User: How does this starting antibody Fv sit on its target, a YgiT-type zinc finger domain-containing protein from Kurthia?

Target: MICGTCACKKEKILTSKIYLTMNGELLVGDIPATFCECGIHVSYSVEMEIEDYINEKNNTVTGIVHLSYNEL

Starting design: VH: EVQLVQSGAEVKKPGESLRISCKGSGYEFDLFHIEWVRQMPGKGLEWMGDIYPLLSKTNYSPSFQGHVTISADKSISTAYLQWSSLKASDTAMYYCAREDYENKNLFAYWGQGTLVTVSS VL: DIVMTQTPLSLPVTPGEPASISCKSSQSLYFGLLGKQALTWYLQKPGQSPQLLIYWASNRASGVPDRFSGSGSGTDFTLKISRVEAEDVGVYYCQNQKSRPFTFGQGTKLEIK

Modelled complex:
């Protein structure tokens, strides 16, 4: 698989990201992504599913909550 | 280059089963959602559902939940749309689509369409 | 479900005249993680698959002439064609890509009068 930006080989990886919510933080693990010299890329459809979860749960997340992407 | 090639046109009778396919090439198939869109004759576009092949995770439009099954076979880079019992109202053009690699659009690449005709 | 409402549904135009199509959504299409409006426009010419015109409300897709422009935010979006040409005939759709289901507008049929 070739990156459309840098023309380098892309690799499949799992990544983690922290998302700020109104009253806390959501650590999302097991996020499907690709990696190349341009960095880590998470697709729009994956980011959209995470945003939907954040919007749905924003006022109930306090402190740091850990969640797997597979649980969304 | 990214390509989505769909299976050929189908002529069926009510009550018959059918599975149509969408074969992806030129990209890492399992990392991108495949979207299914129906267009009834003379009508607009309707999103039916999608699949994330990596996880075999499906989402259905409420209008199609329980009426069709979306699946994929990662080993041959192919997504499927299937009916267990066709109705005349299933007569339509069916498109598959895939998101842009660069996050521009969820329906950046379209298959050529599969015409399904269901008549007595 | 986000309801997408297009107006007009039929748009007869004389070549060289401007055209404008409105698309209204029942909910905001703002996609916060990317800071963009998740509204997409397509043209479906007779007998063809839909083709991308505008993504993220205002970005022209590759190969789309600059006479096409998109604008809007939140729930109100507009597609404009500064000077309609004969090749622009077909059905224009807006689509919600903010959240599932990814609903389409009813379509606007542009035709030469």
């Amino acid at each position: 698989m070739i990156c459309g930006t840098c023309a380098c080989k892309k690799e499949k990886i799992l990544t983690s990201k922290i998302y700020l919510t109104m009253n806390g933080e959501l650590l999302v693990g097991d996020i499907p992504a690709t990696f190349c010299e341009c960095g880590i890329h998470v697709s729009y459809s994956v980011e959209m599913e995470i945003e939907d979860y954040i919007n749905e749960k924003n006022n109930t997340v306090t402190g740091i909550v850990h969640l797997s992407y597979n649980e969304l | 280059e990214v390509q989505l090639v769909q299976s050929g046109a189908e002529v069926k009778k009510p009550g018959e089963s059918l599975r149509i396919s969408c074969k992806g090439s030129g990209y890492e198939f399992d990392l991108f959602h495949i979207e299914w869109v129906r267009q009834m004759p003379g009508k607009g576009l309707e999103w039916m559902g999608d699949i994330y092949p990596l996880l075999s995770k499906t989402n259905y439009s409420p209008s199609f939940q329980g009426h069709v099954t979306i699946s994929a076979d990662k080993s041959i880079s192919t997504a499927y749309l299937q009916w267990s019992s066709l109705k005349a109202s299933d007569t339509a053009m069916y498109y598959c689509a895939r998101e842009d690699y660069e996050n521009k659009n969820l329906f950046a690449y379209w298959g050529q369409g599969t015409l399904v005709t269901v008549s007595s | 479900d986000i309801v997408m409402t297009q107006t007009p549904l039929s748009l007869p135009v004389t070549p060289g005249e401007p055209a404008s199509i409105s698309c209204k959504s029942s909910q905001s299409l703002y996609f916060g993680l990317l800071g963009k409006q998740a509204l997409t426009w397509y043209l479906q010419k007779p007998g063809q698959s839909p083709q991308l015109l505008i993504y993220w409300a205002s970005n022209r897709a590759s190969g789309v002439p600059d006479r096409f422009s998109g604008s809007g935010s939140g729930t109100d979006f507009t597609l404009k064609i500064s000077r309609v040409e004969a090749e622009d005939v077909g059905v224009y759709y807006c689509q919600n890509q903010k959240s599932r289901p990814f609903t389409f507008g009813q379509g606007t049929k542009l035709e030469i009068k």

Advisor: All structures and binding outcomes here are computed, not measured. Numbering is sequential along each chain; H: and L: mark the antibody's heavy and light chains, and target residues have no prefix.

The light chain lies along a helix, with L:F31 and L:L33 against E47 and E51. In CDR-H3, H:E99 hydrogen-bonds to S43 and S45, while H:L106 touches Y44 and M48. CDR-H1 meets K12, and CDR-H2 covers P32 and Y69.

User: What does H:E28D+H:N103E+L:L33F do?

Advisor: Predicted binding is reduced, so the starting design remains the incumbent. Shortening H:E28 might strain its salt bridge with K12. H:N103 has no lasting contact, and L:L33 touches Y19, E47 and E51. The mutant cannot be placed reliably, leaving the cause unknown.

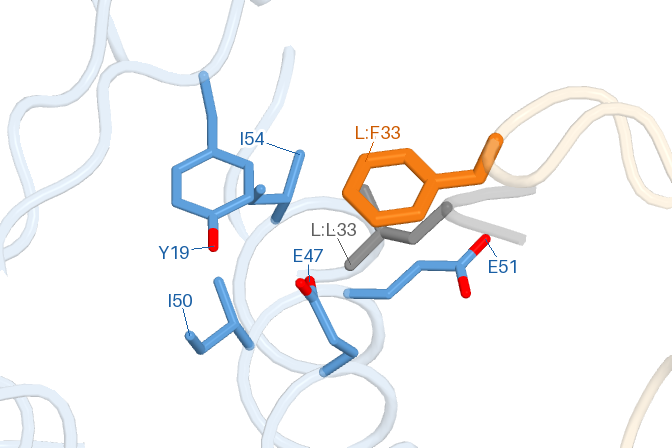
L:L33F near target Y19, E47 and E51, with the old side chain gray, the new one orange and target residues blue. In every panel, a dashed line is a polar contact in that particular model; some don't hold up in repeat predictions, and the text doesn't count them.

User: And H:E99P+H:L106M+L:Y30A?

Advisor: This mutant ranks lower, also with an uncertain pose. Proline cannot make H:E99's side-chain hydrogen bonds to S43 and S45, a plausible cost. However, H:L106's fit against Y44 and M48 may also change, and L:Y30, which grazes E51, loses its ring.

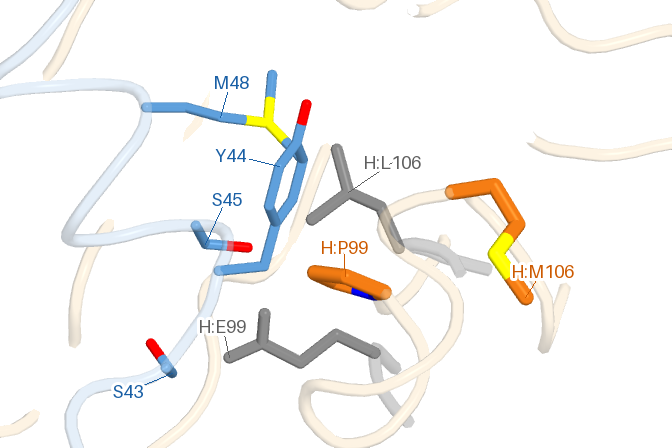
H:E99P and H:L106M beside target S43, Y44, S45 and M48.

User: What about H:L31W+L:L33F+L:K98R?

Advisor: Predicted binding is improved, and this becomes the incumbent. In CDR-H1, H:W31 keeps leucine's contact with K12 and extends to P32. L:F33 retains Y19, E47 and E51. In CDR-L3, a lysine that only skims the helix gives way to an arginine forming salt bridges with E51 and D52. Broader packing and charge pairing may both contribute.

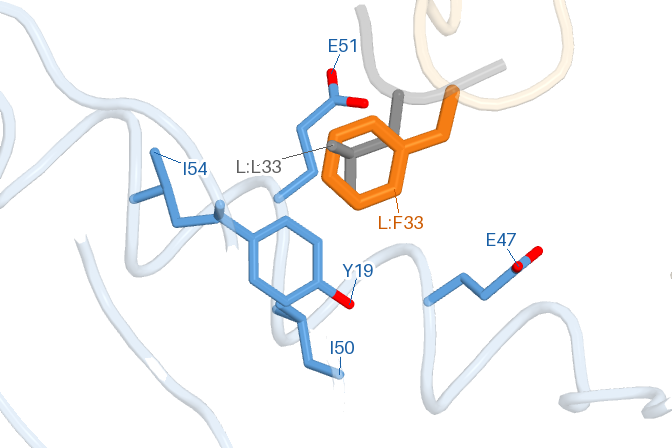
L:L33F beside target Y19, E47, I50 and E51.

User: How does H:Y101A+H:L106A+L:F33L fare?

Advisor: The modelled interaction gets much weaker. H:Y101 lies along H41, V42 and S43 and bonds to the H41 backbone, whereas alanine just brushes the target. H:A106 loses Y44, and L:L33 keeps only E47. Shrinking these side chains together probably strips away too much packing.

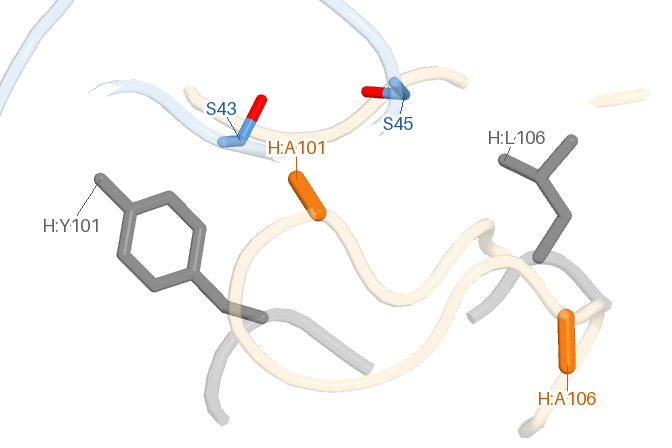
H:Y101A and H:L106A near target S43 and S45, with the old binder overlaid on the new pose.

User: What happens with H:E99P+L:R98Y?

Advisor: It ranks far lower, and no dependable pose emerges. Proline removes the glutamate that bonds to S45, and neutral tyrosine cannot replace L:R98's salt bridges with E51 and D52. Both H:E99P mutants fare poorly, which casts suspicion on proline without isolating it.

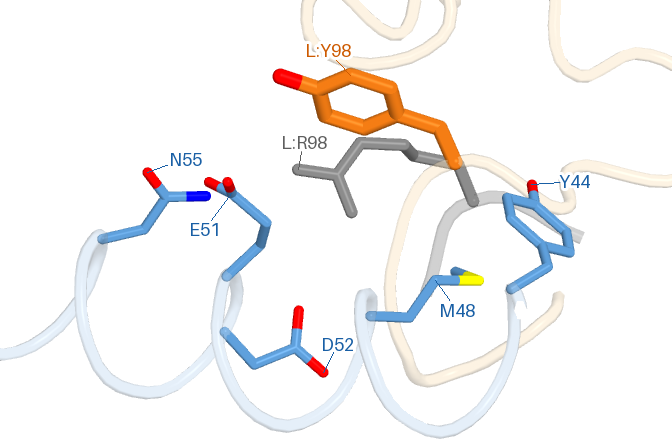
L:R98Y near target M48, E51 and D52.

User: And H:N105I+L:L34Y?

Advisor: This pair is expected to enhance affinity and is carried forward as the incumbent. In CDR-L1, L:L34 makes no lasting contact, but tyrosine reaches Y44 and E47 and hydrogen-bonds to E47. H:105 stays off the target with either residue. Tyrosine is the likelier contributor, though isoleucine could affect CDR-H3's shape.

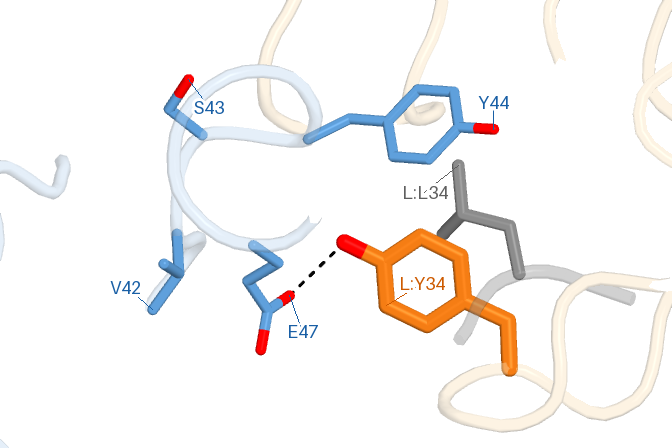
L:L34Y beside target Y44 and E47.

User: What does H:F32K+L:Y34H do?

Advisor: Predicted binding drops. Histidine preserves the hydrogen bond to E47, but the smaller ring loses Y44. In CDR-H1, H:F32 rests against M1, which lysine scarcely reaches. Either loss of packing could be responsible.

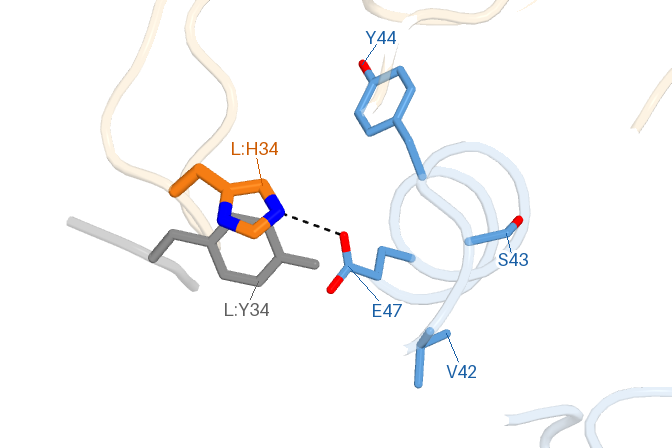
L:Y34H beside target Y44 and E47.

User: How about H:E28F+L:R98K?

Advisor: Predicted binding is essentially unchanged, and the incumbent stays. H:F28 gives up the K12 salt bridge but spreads over M1, K10, E11 and K12, so packing may offset the lost charge pair. L:K98 pairs with E51 just as arginine does, suggesting that either positive residue can serve.

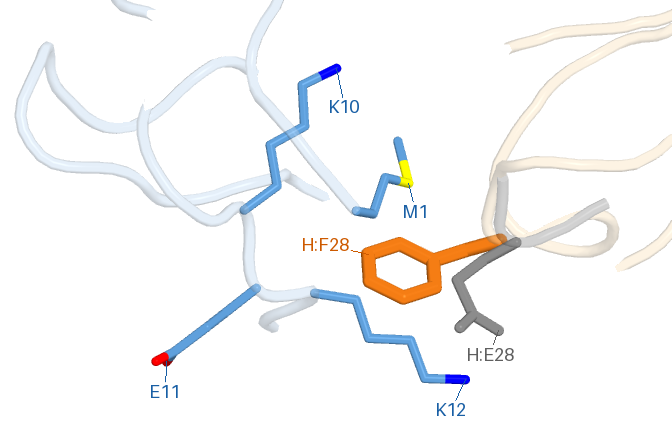
H:E28F beside target M1, K10, E11 and K12.

User: And H:D30T+H:Y101T+H:L106I?

Advisor: It ranks about level with the incumbent and is not adopted. H:D30 only grazes K12 by this stage, so threonine forfeits little. H:T101 keeps H41, V42 and S43 while losing A33 and T34. H:I106 holds Y44 but loses S45 and M48. These moderate substitutions appear tolerable, perhaps because the central contacts survive.

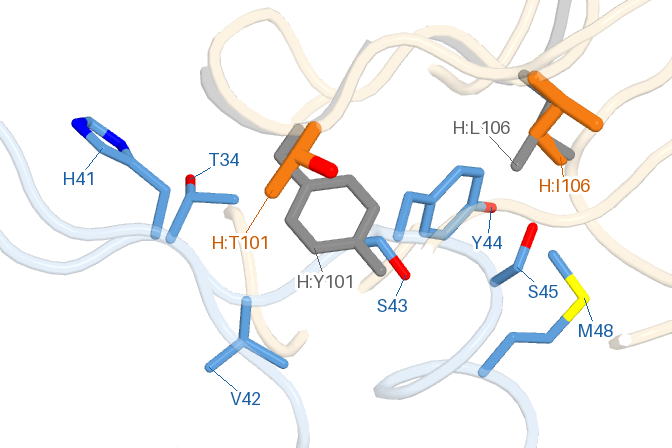
H:Y101T and H:L106I near target H41, V42, S43 and Y44.

User: What comes of H:Y27Q+H:E35D+L:Y34F?

Advisor: The set is predicted to diminish binding. L:F34 still lies against Y44 and E47 but lacks the hydroxyl that bonds to E47. H:Q27 trades a glancing M1 contact for a backbone bond to K12, while H:E28 loses its K12 salt bridge and H:D30 gains one. H:35 stays off the target. Together with the histidine result, this suggests L:34 benefits from both ring and hydroxyl, though neither mutation is tested alone.

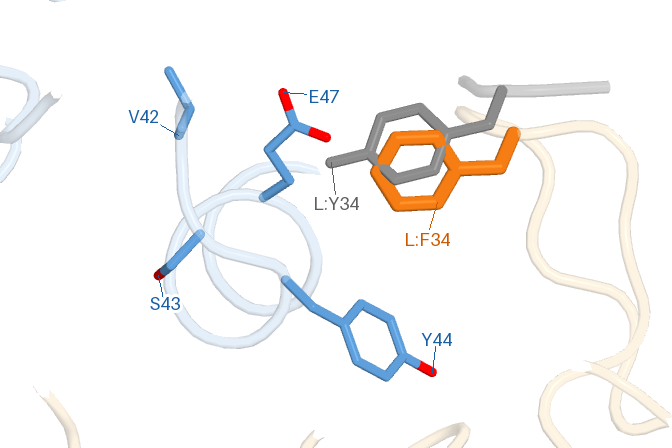
L:Y34F beside target Y44 and E47.

User: What about H:E28R+L:S99H+L:F102S?

Advisor: Predicted binding is sharply reduced. H:R28 replaces the salt bridge with a like charge and hardly meets K12. In CDR-L3, L:S102 loses phenylalanine's contact with M48, and neighbouring L:F31 loses M48 too. L:99 remains peripheral. Repulsion and an uncovered methionine are both plausible causes.

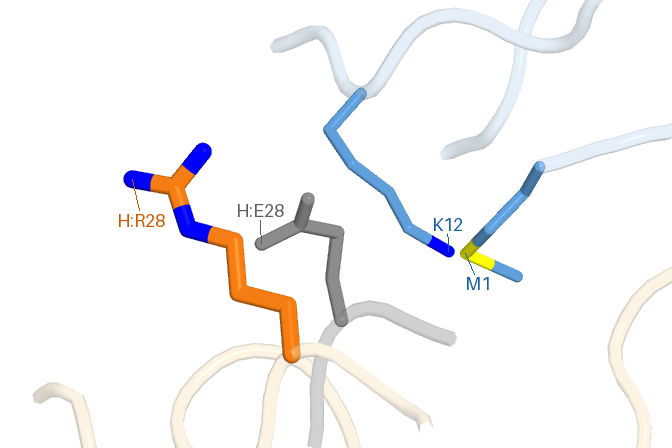
H:E28R near target M1 and K12.

User: And H:Y27L+H:Y52K+L:Q97M?

Advisor: The modelled interaction holds about steady, so the incumbent remains. In CDR-H2, H:K52 exchanges tyrosine's packing against P32 and Y69 for a salt bridge with E49 and a hydrogen bond to Y69, apparently an even trade. H:L27 gains a backbone bond to K12. L:M97 keeps the bond to Y44, which uses the antibody's backbone and so need not depend on glutamine.

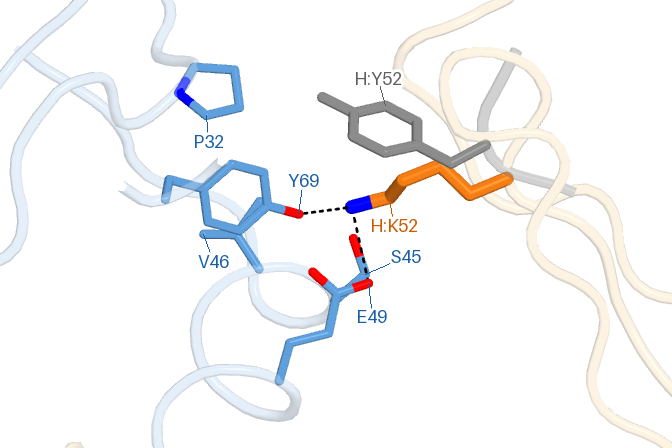
H:Y52K near target P32, E49 and Y69.

User: How does H:F32W+H:Y101F+H:E102K do?

Advisor: It is expected to reduce affinity. In CDR-H3, H:E102 forms a salt bridge with K10, hydrogen-bonds to T34 and touches C3 and H41; lysine meets only G4. H:F101 retains just H41 and S43, and H:W32 contacts S43 instead of M1. Since a smaller footprint at H:101 is tolerated in the earlier threonine mutant, charge reversal is the leading suspect.

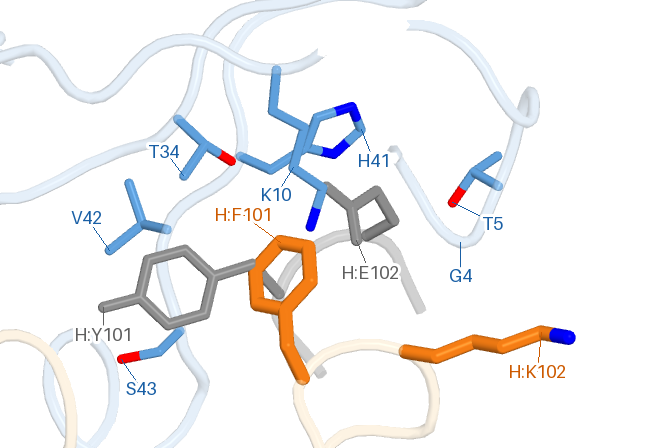
H:Y101F and H:E102K near target G4, K10, T34, H41 and S43.

User: And H:W31Y+H:E35T+L:S99L?

Advisor: The mutant ranks below the incumbent. H:W31 spans K12, L14 and P32 and hydrogen-bonds to the A33 backbone, whereas tyrosine touches only M1 and K12. H:35 remains away from the target, and L:L99 picks up N55. Losing tryptophan's broad ring and hydrogen bond seems the likeliest explanation.

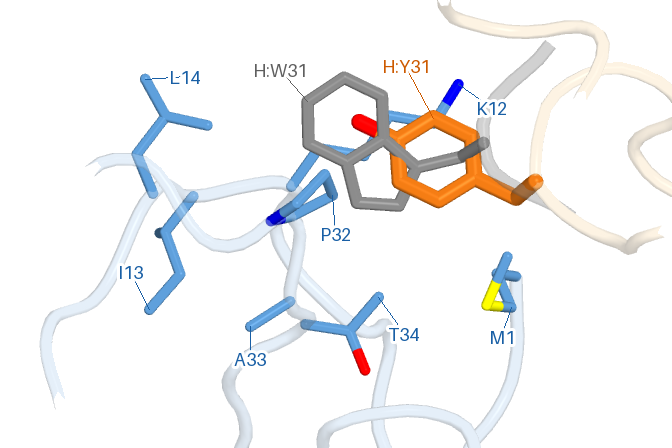
H:W31Y near target M1, K12, L14, P32 and A33.

User: What does H:Y101T+H:E102N+L:R98L do?

Advisor: The modelled interaction weakens. Neutral H:N102 loses K10 and T34, merely brushing G4, and L:L98 cannot form the E51 salt bridge. H:T101 now touches S43 and bonds to the Y44 backbone. Because H:Y101T also occurs in a level-ranking mutant, the lost charge pairs are the more probable cause.

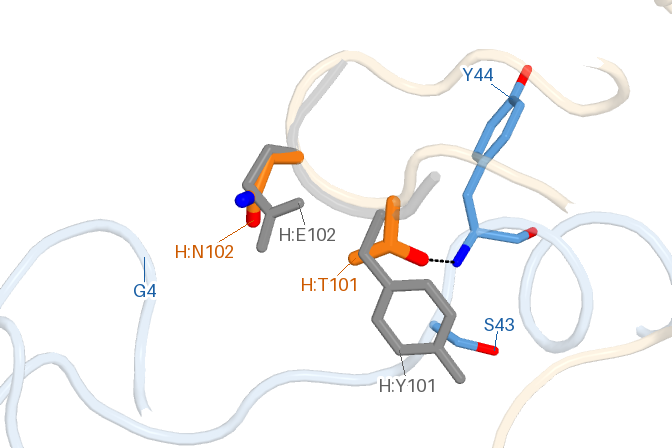
H:Y101T and H:E102N near target G4, S43 and Y44, with the old binder overlaid on the new pose.

User: Which design ranks best overall?

Advisor: The incumbent, carrying H:L31W+H:N105I+L:L33F+L:L34Y+L:K98R. It ranks far above the start, with moderate confidence in its predicted interface.

Its sequence: VH: EVQLVQSGAEVKKPGESLRISCKGSGYEFDWFHIEWVRQMPGKGLEWMGDIYPLLSKTNYSPSFQGHVTISADKSISTAYLQWSSLKASDTAMYYCAREDYENKILFAYWGQGTLVTVSS VL: DIVMTQTPLSLPVTPGEPASISCKSSQSLYFGFYGKQALTWYLQKPGQSPQLLIYWASNRASGVPDRFSGSGSGTDFTLKISRVEAEDVGVYYCQNQRSRPFTFGQGTKLEIK

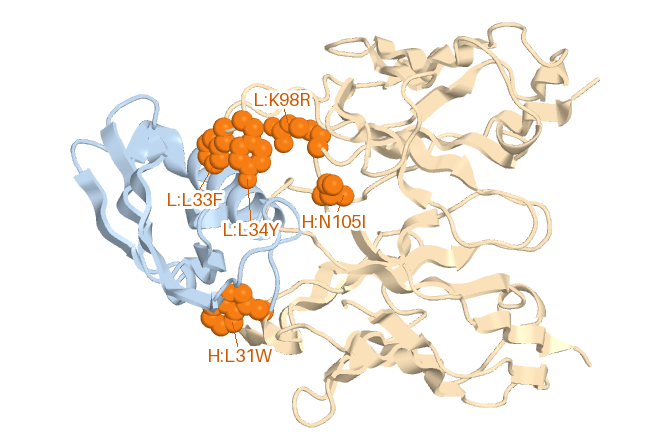
The final complex, with the target pale blue, the antibody pale orange and side chains differing from the start as orange spheres.

User: What does this target want from a binder?

Advisor: The predictions favor aromatic cover along the target helix: L:F31 and L:F102 at M48, L:F33 by Y19 and E47, and L:Y34 meeting Y44 while bonding to E47. They also favor tryptophan at H:31, across K12, L14 and P32.

The preferred polar partners are arginine or lysine at L:98 for E51, glutamate at H:102 for K10, and H:E99 for hydrogen bonds around S43 to S45. There appears to be some latitude at H:28 (glutamate or phenylalanine), H:52 (tyrosine or lysine), H:101 (tyrosine or threonine) and H:106 (leucine or isoleucine).

The predictions disfavor positive charges facing K10 or K12, proline at H:99, uncharged residues at L:98, and cutting packing side chains down to alanine or serine. Every mutant combines mutations, so each preference remains an inference.